# Substitutions at the interface of an antibody and a flavin reductase

The target is a flavin reductase from Propionibacteriaceae: MTIHDEHPFATPEPDRDPLRRLRGRLAAPVTVWTTGSGAGREGWTVSSMLIADGAAPGASGRPAEVLGLLDEESELVDALRRTGTVSVNLLPAGQEPLAEAFARTMPAPGGPFRMGEWRDTEWGPRLAGVPWLGARVIGEPTYAGWALLVRAAIEQLDVAGAEPAIHLRGQYLDPSVLSKP

The starting binder is an antibody Fv: VH: QVHLVQSGSELKKPGASVKVSCKASGYAFTWGSIKWVRQAPGQGLEWMGWIGIGPGMPAYAQGFTGRFVFSLDTSVDTAFLEISSLKTEDTGIYYCATKGTVERGGKSYYTSGLTVWGRGTLVTVSS VL: QSVLTQPPSASGTPGQSVNISCSGSSSNIGVNNVYWYQQLPGTAPKLLIYRDNERPSGVPDRFSGSKSDTSASLAISGLRSEDEADYYCATRDSSLKARLFGGGTKLTVL

Predicted structure:
Amino acid sequence: MTIHDEHPFATPEPDRDPLRRLRGRLAAPVTVWTTGSGAGREGWTVSSMLIADGAAPGASGRPAEVLGLLDEESELVDALRRTGTVSVNLLPAGQEPLAEAFARTMPAPGGPFRMGEWRDTEWGPRLAGVPWLGARVIGEPTYAGWALLVRAAIEQLDVAGAEPAIHLRGQYLDPSVLSKP
Amino acid sequence: QVHLVQSGSELKKPGASVKVSCKASGYAFTWGSIKWVRQAPGQGLEWMGWIGIGPGMPAYAQGFTGRFVFSLDTSVDTAFLEISSLKTEDTGIYYCATKGTVERGGKSYYTSGLTVWGRGTLVTVSS
Amino acid sequence: QSVLTQPPSASGTPGQSVNISCSGSSSNIGVNNVYWYQQLPGTAPKLLIYRDNERPSGVPDRFSGSKSDTSASLAISGLRSEDEADYYCATRDSSLKARLFGGGTKLTVL
């Protein structure tokens, strides 16, 4: 799968663009960000994101944050303008079709939410069996290049589930194959 | 109630410049984007590009990367389209538009569809 | 030539049904939502169909959208003289990272 958060009117340039080539060499998470509920659900695959440490959910102090670069032309951003909340779902290896459906690079008859098992939460749909967090958008988005930078305070999380995949050089890698103590 | 109010018709000669305005009213002009669409006489809609509200960068469709410039003045909630070195083939109606909401079953949904349009600005370029 | 191909014209008589096709590819219609716009003479376009087949409140139910594979269709049943307009399909192209409009279809109601 190719996960892109590039400029919507980027020249149809081949892989000779140095910036795109450099970004392809950065290992990236494979995530689906979701918001809304029922018929108003929206979701999009996001690979440009960070988690900033902070206070645990419910604790006093500055909350931990998730930051993401979202495509201004995505329906996810449209939905976030009203909901103000987001779920972040970390996809394991073997979920490439789901990740590509939400990236709009693979067809999903009936919509991408028909793939996988989803449960509505107050932050947005949560995918069964994967690590997840729910967060609340902080302030207004700002532009970083052509992307919208969204910051959200983490309100709940669950680290249980299948080991998340890594996207590198256009491939999905399964880090669970690495030896760990 | 959100409205996009466009400036009036322009009659220009080849080689001149024109600047079309698109003023947003009825909501805060804080973030989002203004889309630009051209329609030559008797022709279809042509996607020109968009500009992000705030310090956003303009993005131009192929074919509109030269003489066409999108800009903003957020102090007056206004987007602008400037066309330089006008040619007779630039004659047409220029629309600004934005994404917004649709109502369905009593609920409001945001969509990538262009739900808010200006009335269009006719630019006529003739010698 | 438009990447999204529509017939340049369509016609019908009051009460008939008409279909307006929109042909695209696996990089646009095949993977992205399709929108339809109605443009009455001398006016700005109006959103008619969103998300392939959904109608905003206020759009009559005789307008319907559908999509199969890389093609979309706008169906108008029970034609009325007020339906005489230009109709445009629209979608995003994931390869070009750009919005697209179809070439438009001029509907005449005789």
């Amino acid at each position: 799968m190719t996960i892109h958060d590039e400029h919507p009117f980027a020249t149809p340039e081949p892989d000779r663009d140095p910036l795109r080539r450099l970004r392809g060499r950065l290992a990236a998470p494979v995530t689906v960000w979701t918001t809304g509920s029922g018929a108003g659900r929206e979701g999009w695959t996001v690979s440009s994101m960070l988690i900033a440490d902070g206070a645990a959910p419910g604790a006093s102090g500055r909350p931990a944050e998730v930051l993401g670069l979202l495509d201004e032309e995505s329906e996810l951003v449209d939905a976030l303008r009203r909901t103000g909340t987001v779920s972040v779902n970390l996809l394991p290896a073997g979920q490439e079709p789901l990740a590509e459906a939400f990236a709009r690079t693979m067809p999903a008859p009936g919509g991408p939410f028909r793939m996988g098992e989803w449960r509505d939460t107050e932050w947005g749909p949560r995918l069964a069996g994967v690590p997840w967090l729910g967060a609340r958008v902080i302030g207004e988005p700002t532009y970083a290049g052509w992307a919208l930078l969204v910051r959200a305070a983490i309100e709940q999380l669950d680290v249980a589930g299948a080991e998340p995949a890594i996207h590198l050089r256009g491939q999905y890698l399964d880090p669970s194959v690495l030896s760990k103590p | 109630q959100v409205h996009l109010v466009q400036s009036g018709s322009e009659l220009k000669k080849p080689g001149a410049s024109v600047k079309v305005s698109c003023k947003a009213s009825g909501y805060a002009f804080t973030w989002g984007s203004i889309k630009w669409v051209r329609q030559a006489p008797g022709q279809g809609l042509e996607w020109m590009g968009w500009i992000g509200i705030g310090p956003g960068m303009p993005a131009y469709a192929q074919g509109f990367t030269g003489r066409f410039v999108f800009s903003l003045d957020t102090s007056v909630d206004t987007a602008f389209l400037e066309i330089s070195s006008l040619k007779t083939e630039d004659t047409g109606i220029y629309y600004c538009a934005t994404k917004g909401t649709v109502e369905r079953g009593g609920k409001s949904y945001y969509t990538s569809g262009l739900t808010v349009w200006g009335r269009g600005t006719l630019v006529t370029v003739s010698s | 030539q438009s990447v999204l191909t529509q017939p340049p014209s369509a016609s019908g008589t009051p009460g008939q049904s008409v279909n307006i096709s929109c042909s695209g590819s696996s990089s646009n219609i095949g993977v992205n939502n399709v929108y339809w716009y109605q443009q009455l003479p001398g006016t700005a376009p109006k959103l008619l169909i969103y998300r392939d087949n959904e109608r905003p409140s206020g759009v009559p139910d005789r307008f319907s959208g559908s999509k199969s594979d890389t093609s979309a269709s706008l169906a108008i049943s029970g034609l009325r003289s007020e339906d005489e307009a230009d109709y445009y399909c629209a979608t995003r192209d994931s390869s070009l990272k750009a919005r697209l409009f179809g070439g438009g279809t001029k509907l005449t109601v005789l």

The site centres on an acidic stretch of the target: D71, E72, E73, E75 and D78. Target V77, R81, P141, Y143, W146 and L148 offer packing surfaces to the heavy chain, while the target loop from R104 to P107 meets the light chain. Numbering is sequential along each chain and follows no antibody scheme.

All structures and outcomes here are computed, and no experiment backs them. Each variant is built on, and compared with, the working design, meaning the best so far.

## Light-chain V31A + S94L

Light-chain V31 rests against target R104, M106 and P107, and S94 hydrogen-bonds to the backbone of R104. What is the verdict on shrinking one and enlarging the other?

Strongly detrimental, by prediction, so the starting design stays. No reliable binding orientation emerges. Alanine offers less packing surface and leucine has no hydroxyl, so either could loosen the hold on this loop.

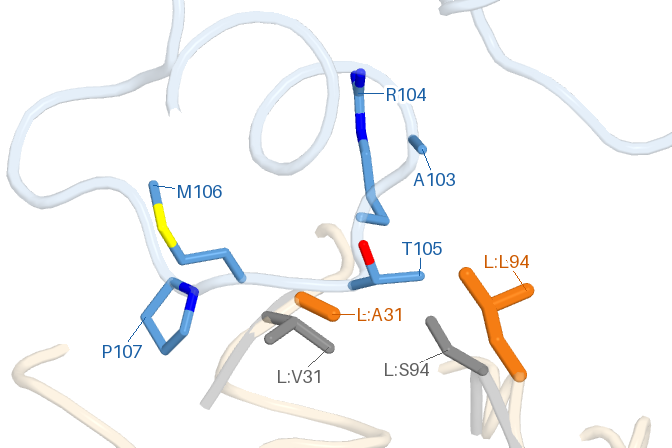
Light-chain V31A + S94L, with old side chains in gray, new ones in orange and target residues A103 to P107 in blue. Here and below, any dashes link polar atoms that lie close in one sampled model; some don't hold up in repeat predictions, and the text doesn't count them.

## Heavy-chain G52V + I53H

Heavy-chain G52 and I53, in CDR-H2, only graze target Y143. Is this variant predicted to bind worse than the working design?

No, better, and both substitutions are carried forward. V52 lies against target Y143 and W146, H53 remains peripheral, and heavy-chain W31 gains contact with target E72. Valine probably fills space beside the aromatic rings, although neither substitution is tested alone.

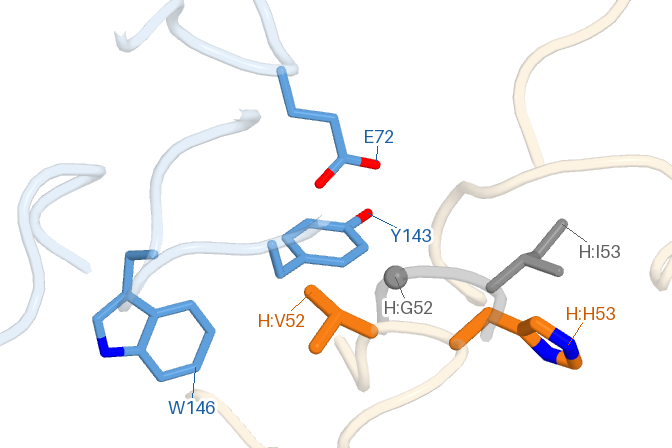
Heavy-chain G52V + I53H beside target E72, Y143 and W146.

## Heavy-chain S108Y + Y110F

In CDR-H3, heavy-chain S108 brushes target R82, while Y110 lies across target D78 and R81. True or false: this pair is predicted to favor binding?

False; it strongly disfavors binding in the prediction and is dropped. The antibody docks differently, with Y108 making a backbone-to-backbone hydrogen bond to target T105 and F110 meeting target W44 and R104. New contacts evidently need not make up for the arrangement they replace.

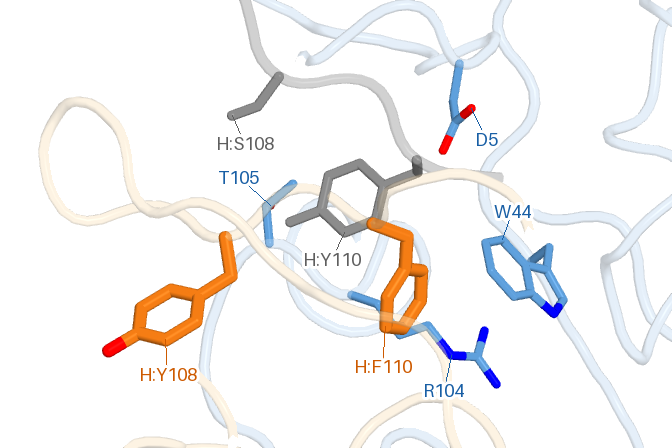
Heavy-chain S108Y + Y110F near target D5, W44, R104 and T105, with the old binder laid onto the new pose.

## Heavy-chain F29N + light-chain N32I

Heavy-chain F29 has no lasting contact with the target, whereas light-chain N32 leans on target R104. What is the net effect of replacing both?

A large loss in predicted binding, so neither is kept. The complex cannot be modelled with confidence. F29 may support its own loop from within, or isoleucine may suit the charged R104 poorly.

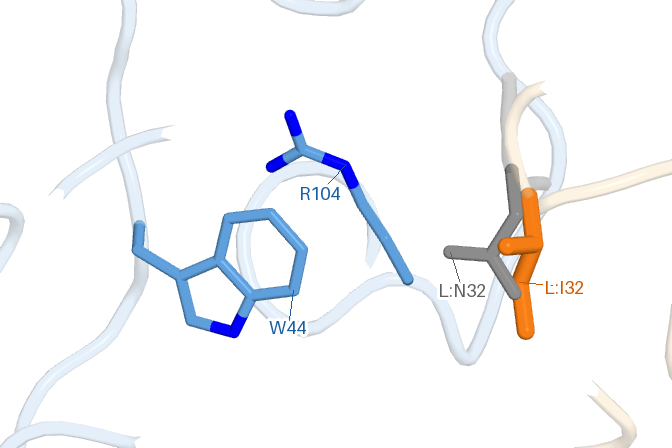
Light-chain N32I near target W44 and R104, with the variant laid onto the earlier design's pose.

## Heavy-chain A59V + Y110M

Heavy-chain A59 touches target P8 and W146, and Y110 covers target D78 and R81. What is the verdict here?

Highly detrimental to predicted binding, and the working design stands. M110 still reaches D78 and R81, but the antibody shifts, V59 loses its partners and heavy-chain V52 leaves W146. Extra bulk at position 59 may displace CDR-H2, though losing the ring at 110 could also matter.

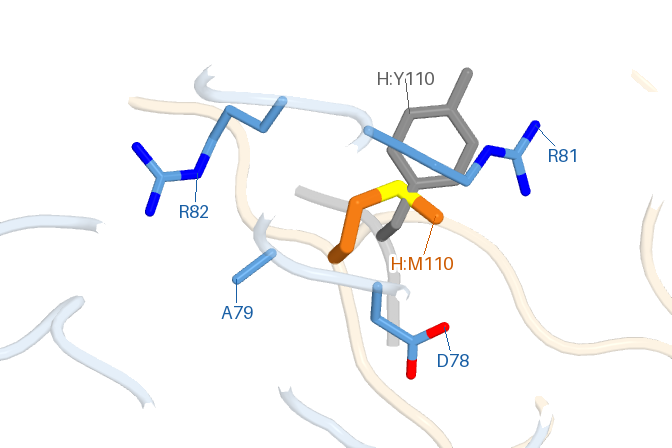
Heavy-chain Y110M beside target D78, A79, R81 and R82.

## Heavy-chain V52Q + light-chain A98G

Heavy-chain V52 sits against target Y143 and W146, and light-chain A98 against target F9. Does this variant bind worse in the model?

No, it is predicted to bind better and becomes the working design. Q52 keeps both aromatic contacts and adds hydrogen bonds to target E72 and the backbone of W146. G98 makes no regular contact, and heavy-chain W31 and S33 each give up an interaction with E72. Glutamine's reach and polar tip plausibly outweigh those losses, though the glycine may contribute.

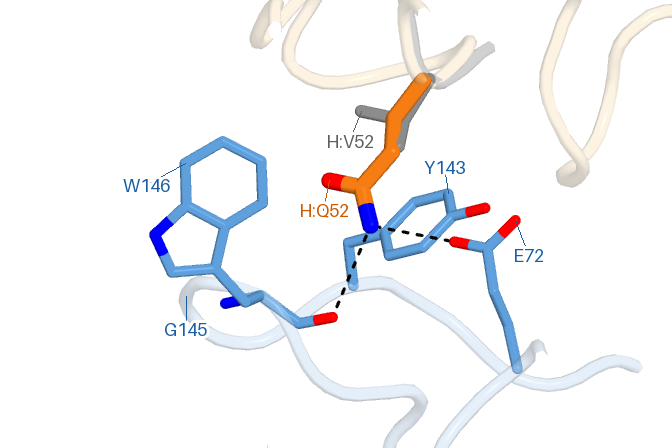
Heavy-chain V52Q among target E72, Y143, G145 and W146.

## Heavy-chain Q52H + light-chain S95I

Heavy-chain Q52 links target E72 to the backbone of W146, while light-chain S95 has no consistent partner. True or false: these substitutions should favor binding?

False; predicted binding falls, and both are discarded. H52 hydrogen-bonds to target E72 and Y143 and still touches W146, but the bond to its backbone is gone. Heavy-chain W31 also loses target Y143 and L148, suggesting that the rigid ring fits less easily than glutamine. I95 remains unengaged.

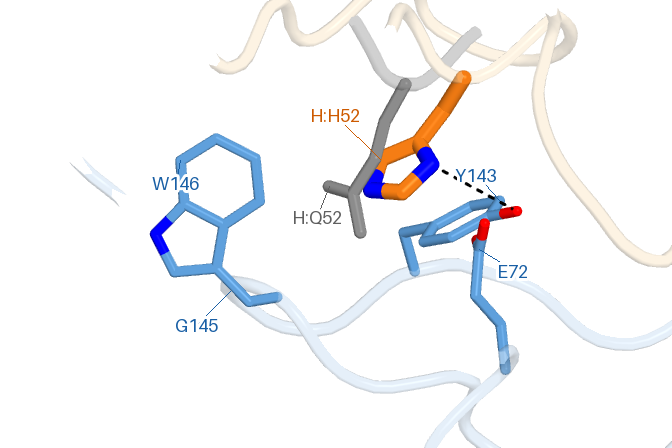
Heavy-chain Q52H among target E72, Y143, G145 and W146.

## Heavy-chain P58N + T111V

Heavy-chain P58 now only skims target W146, as T111 does target D78. What net effect follows from changing them?

A large predicted loss, so the pair is set aside. No dependable docking is found. Such faint contacts do not explain the result; the original residues may help shape their loops.

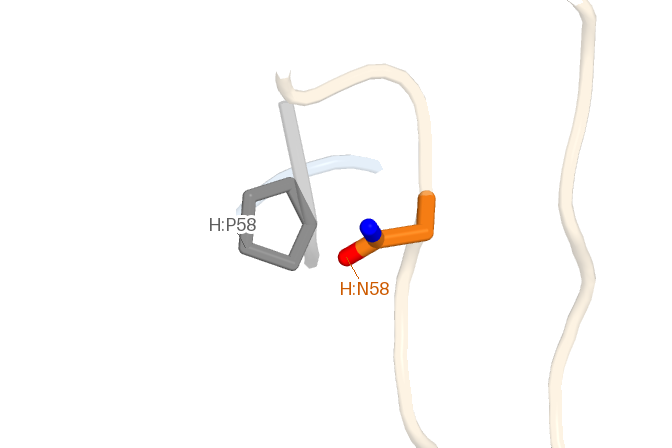
Heavy-chain P58N, with no target residue close enough to be drawn.

## Heavy-chain W31F + S112K

Heavy-chain W31 nestles among target V77, R81, P141, Y143 and L148 and hydrogen-bonds to E140. Heavy-chain S112 hydrogen-bonds to target D78 and the backbone of E73. What verdict does this variant receive?

Severely detrimental in the prediction, and it is not kept. Its placement on the target is uncertain. Phenylalanine is smaller than tryptophan and lacks its ring NH, while lysine may be too long for the serine's space. Either could be responsible.

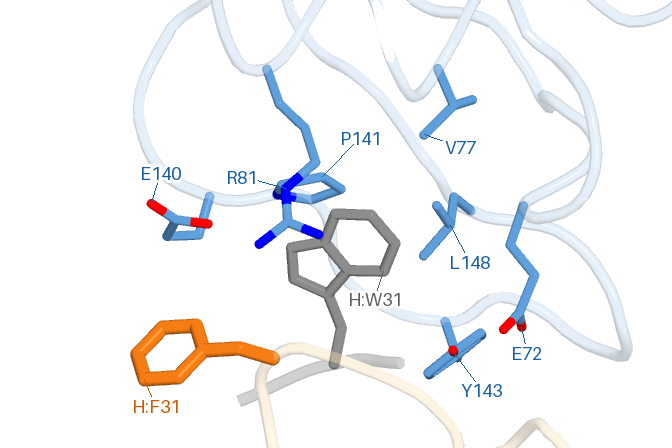
Heavy-chain W31F near target V77, R81, E140, P141, Y143 and L148, with the variant laid onto the earlier design's pose.

## Heavy-chain H53I + M57R

Heavy-chain H53, which reverts here to the starting isoleucine, grazes target Y143, and M57 rests on target W146. Is predicted binding worse after this exchange?

No, it is better, and the variant becomes the working design. R57 preserves the W146 contact and hydrogen-bonds to the backbone of target E6, while I53 stays marginal. Heavy-chain P55 gains packing against W146, and Q52 trades its aromatic packing for contact with target E72. Arginine is the likelier contributor, since its long stem can lie along a ring while its tip donates a hydrogen bond.

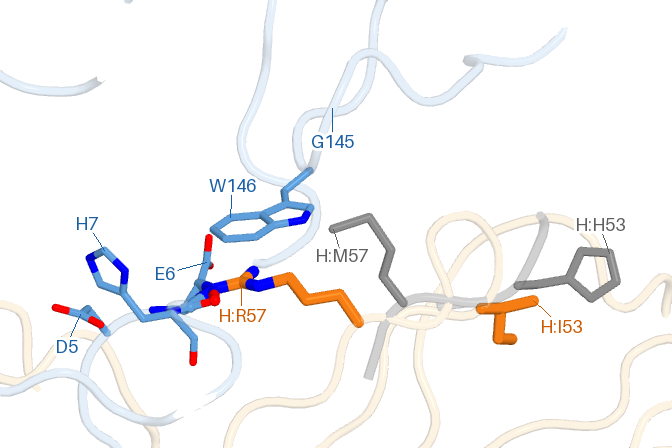
Heavy-chain H53I + M57R with target D5, E6, H7, G145 and W146.

## Heavy-chain I53V + S112R

Heavy-chain I53 scarcely meets target Y143, while S112 holds target D78 through both backbone and side chain. True or false: this variant is expected to favor binding?

False; predicted binding is far worse, and the working design is unchanged. V53 remains marginal, but R112 loses the D78 bonds and brings its positive charge near target R82. Heavy-chain W50 and K99 also lose contacts with the acidic stretch. Together with the earlier lysine variant, this suggests that long, positive side chains fit poorly here despite the nearby acids.

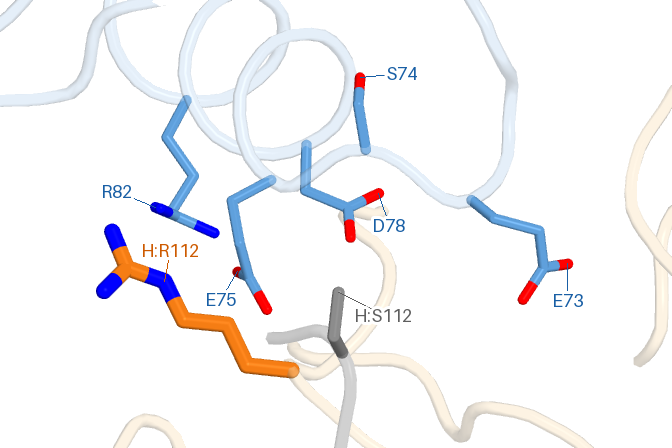
Heavy-chain S112R beside target E73, S74, E75, D78 and R82.

## Light-chain V31D + G98W

Light-chain V31 contacts target R104, M106 and P107, and G98 has no regular partner. What is the net effect on binding?

A large computed loss, so both are left behind. D31 engages R104 but gives up M106 and P107, and W98 finds no stable contact. The antibody shifts, and heavy-chain W50 loses target E72 and E73. As with alanine, reduced nonpolar packing at position 31 is a plausible cause, though tryptophan's bulk may also intrude.

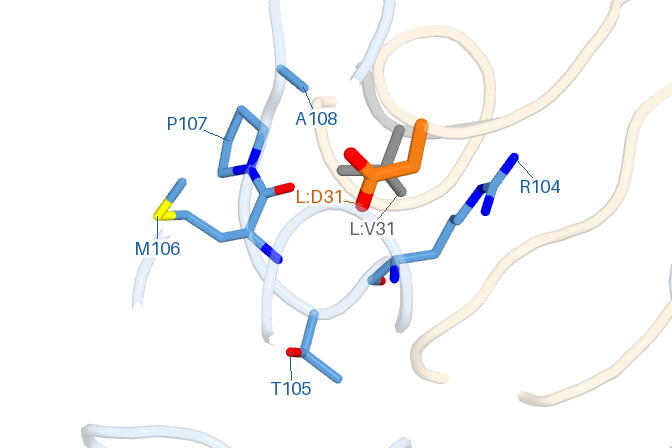
Light-chain V31D beside target residues R104 to A108.

## Light-chain Y35F + L100E

Light-chain Y35 hydrogen-bonds to target E75, while L100 makes no persistent contact. What is the verdict on this pair?

Neutral, as predicted binding is about the same, and the working design stays. F35 only brushes E75, and E100 gains no partner. The tyrosine's hydrogen bond seems dispensable, perhaps because light-chain N33 also bonds to E75.

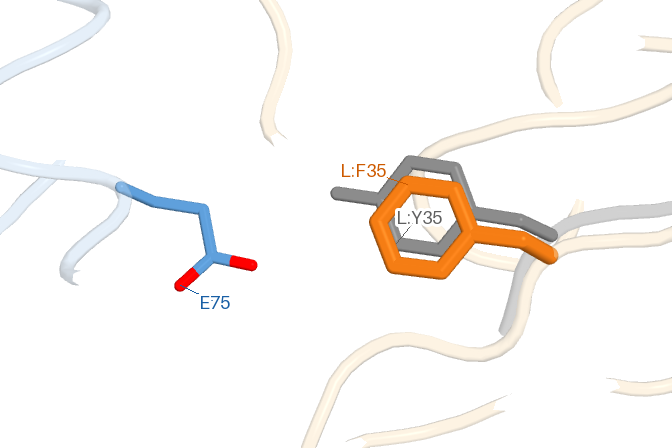
Light-chain Y35F beside target E75.

## Heavy-chain S33H + light-chain S94W

Heavy-chain S33 hydrogen-bonds to target E73, and light-chain S94 to the backbone of target R104. Is the variant a worse binder than the working design?

Yes, it is predicted to be worse and is dropped. H33 bonds to target E72 and presses against E72 and E73, while W94 swaps the R104 bond for contact with target T105. Heavy-chain W50 loses both glutamates, and heavy-chain W31 loses target P141. The larger rings may win their contacts at their neighbours' expense.

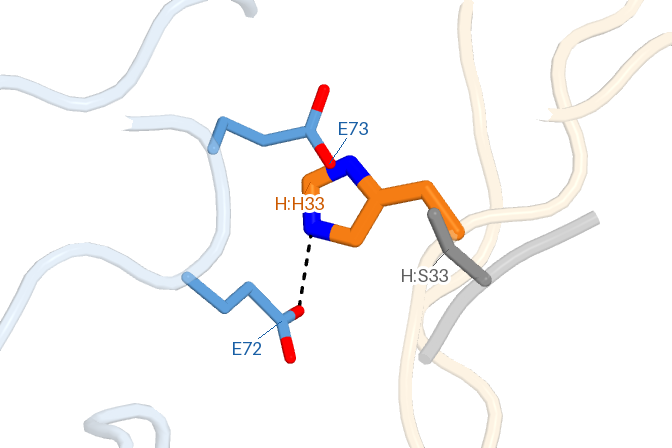
Heavy-chain S33H beside target E72 and E73.

## Heavy-chain S108K + Y110H

Heavy-chain S108 lies at the fringe of target R82, and Y110 against target D78 and R81. True or false: the prediction favors this variant?

False; predicted binding is essentially unaffected, and the pair is not adopted. K108 hardly meets R82, and H110 keeps the tyrosine's packing partners. A ring with a polar group may suffice at 110, although the earlier phenylalanine and methionine variants each carried another substitution.

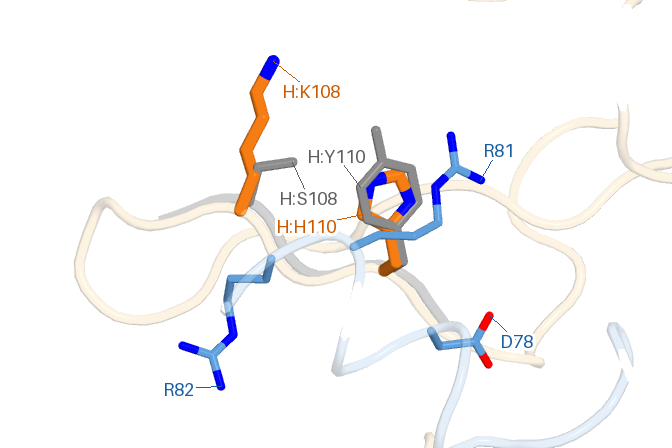
Heavy-chain S108K + Y110H with target D78, R81 and R82.

## Heavy-chain S108L + light-chain L100M

Heavy-chain S108 has only a glancing contact with target R82, and light-chain L100 has no settled partner. What net effect do these substitutions have?

Essentially none on predicted binding, so the working design stays. L108 is as marginal as the serine, and M100 remains unengaged, which probably explains why so little changes.

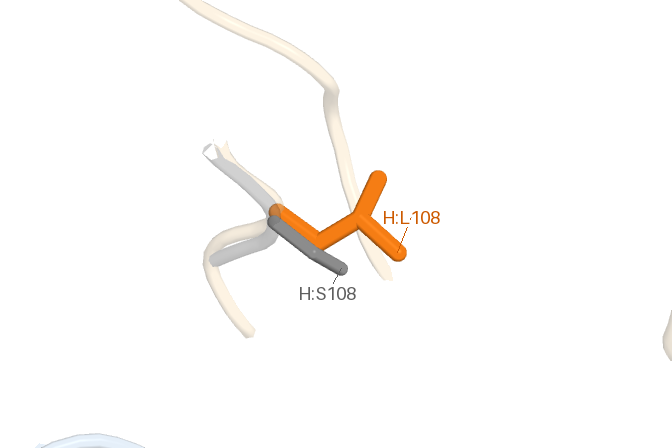
Heavy-chain S108L, with no target residue close enough to be drawn.

## Heavy-chain G52Q + M57R + light-chain A98G

The best design overall carries these substitutions relative to the start. It is predicted to bind far better, with a confidently modelled interface.

Its sequence is: VH: QVHLVQSGSELKKPGASVKVSCKASGYAFTWGSIKWVRQAPGQGLEWMGWIQIGPGRPAYAQGFTGRFVFSLDTSVDTAFLEISSLKTEDTGIYYCATKGTVERGGKSYYTSGLTVWGRGTLVTVSS VL: QSVLTQPPSASGTPGQSVNISCSGSSSNIGVNNVYWYQQLPGTAPKLLIYRDNERPSGVPDRFSGSKSDTSASLAISGLRSEDEADYYCATRDSSLKGRLFGGGTKLTVL

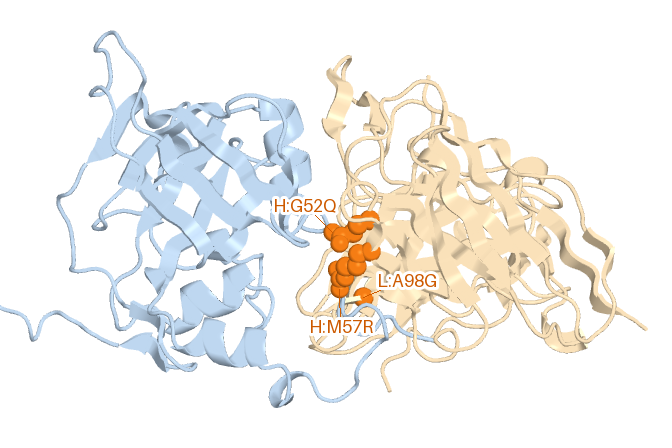
The whole final complex, with the target in pale blue, the binder in pale orange and side chains that differ from the start as orange spheres.

## What does this target want from a binder?

The predictions favor charged and polar partners placed closely around the acidic stretch. Heavy-chain K35 and light-chain R99 pair with target E73, heavy-chain K99 with D78, and light-chain R92 with D71, while light-chain R51 reaches target E42. These positions are never varied, so their importance is inferred from contacts. Around them, the favored design keeps heavy-chain W31 in its broad packing site, heavy-chain W50 against target E72 and E73, and nonpolar light-chain V31 against target M106 and P107.

Every predicted gain involves CDR-H2. The favored side chains there are flexible, with polar tips that reach the target's backbone: glutamine at heavy-chain 52 and arginine at 57. Small serines are favored at heavy-chain 33 and 112 and light-chain 94, and tyrosine or histidine at heavy-chain 110. Light-chain 35 and 100 tolerate the substitutions tried, and heavy-chain 108 accepts lysine or leucine, though the variant containing tyrosine fares far worse.

The predictions argue against long, positive side chains at heavy-chain 112, bulky replacements for the other hydrogen-bonding serines, and less packing surface at position 31 of either chain. They also suggest caution at heavy-chain F29, P58, A59 and T111, which may matter to loop shape. Because the substitutions come in pairs, each preference for a single position remains an inference.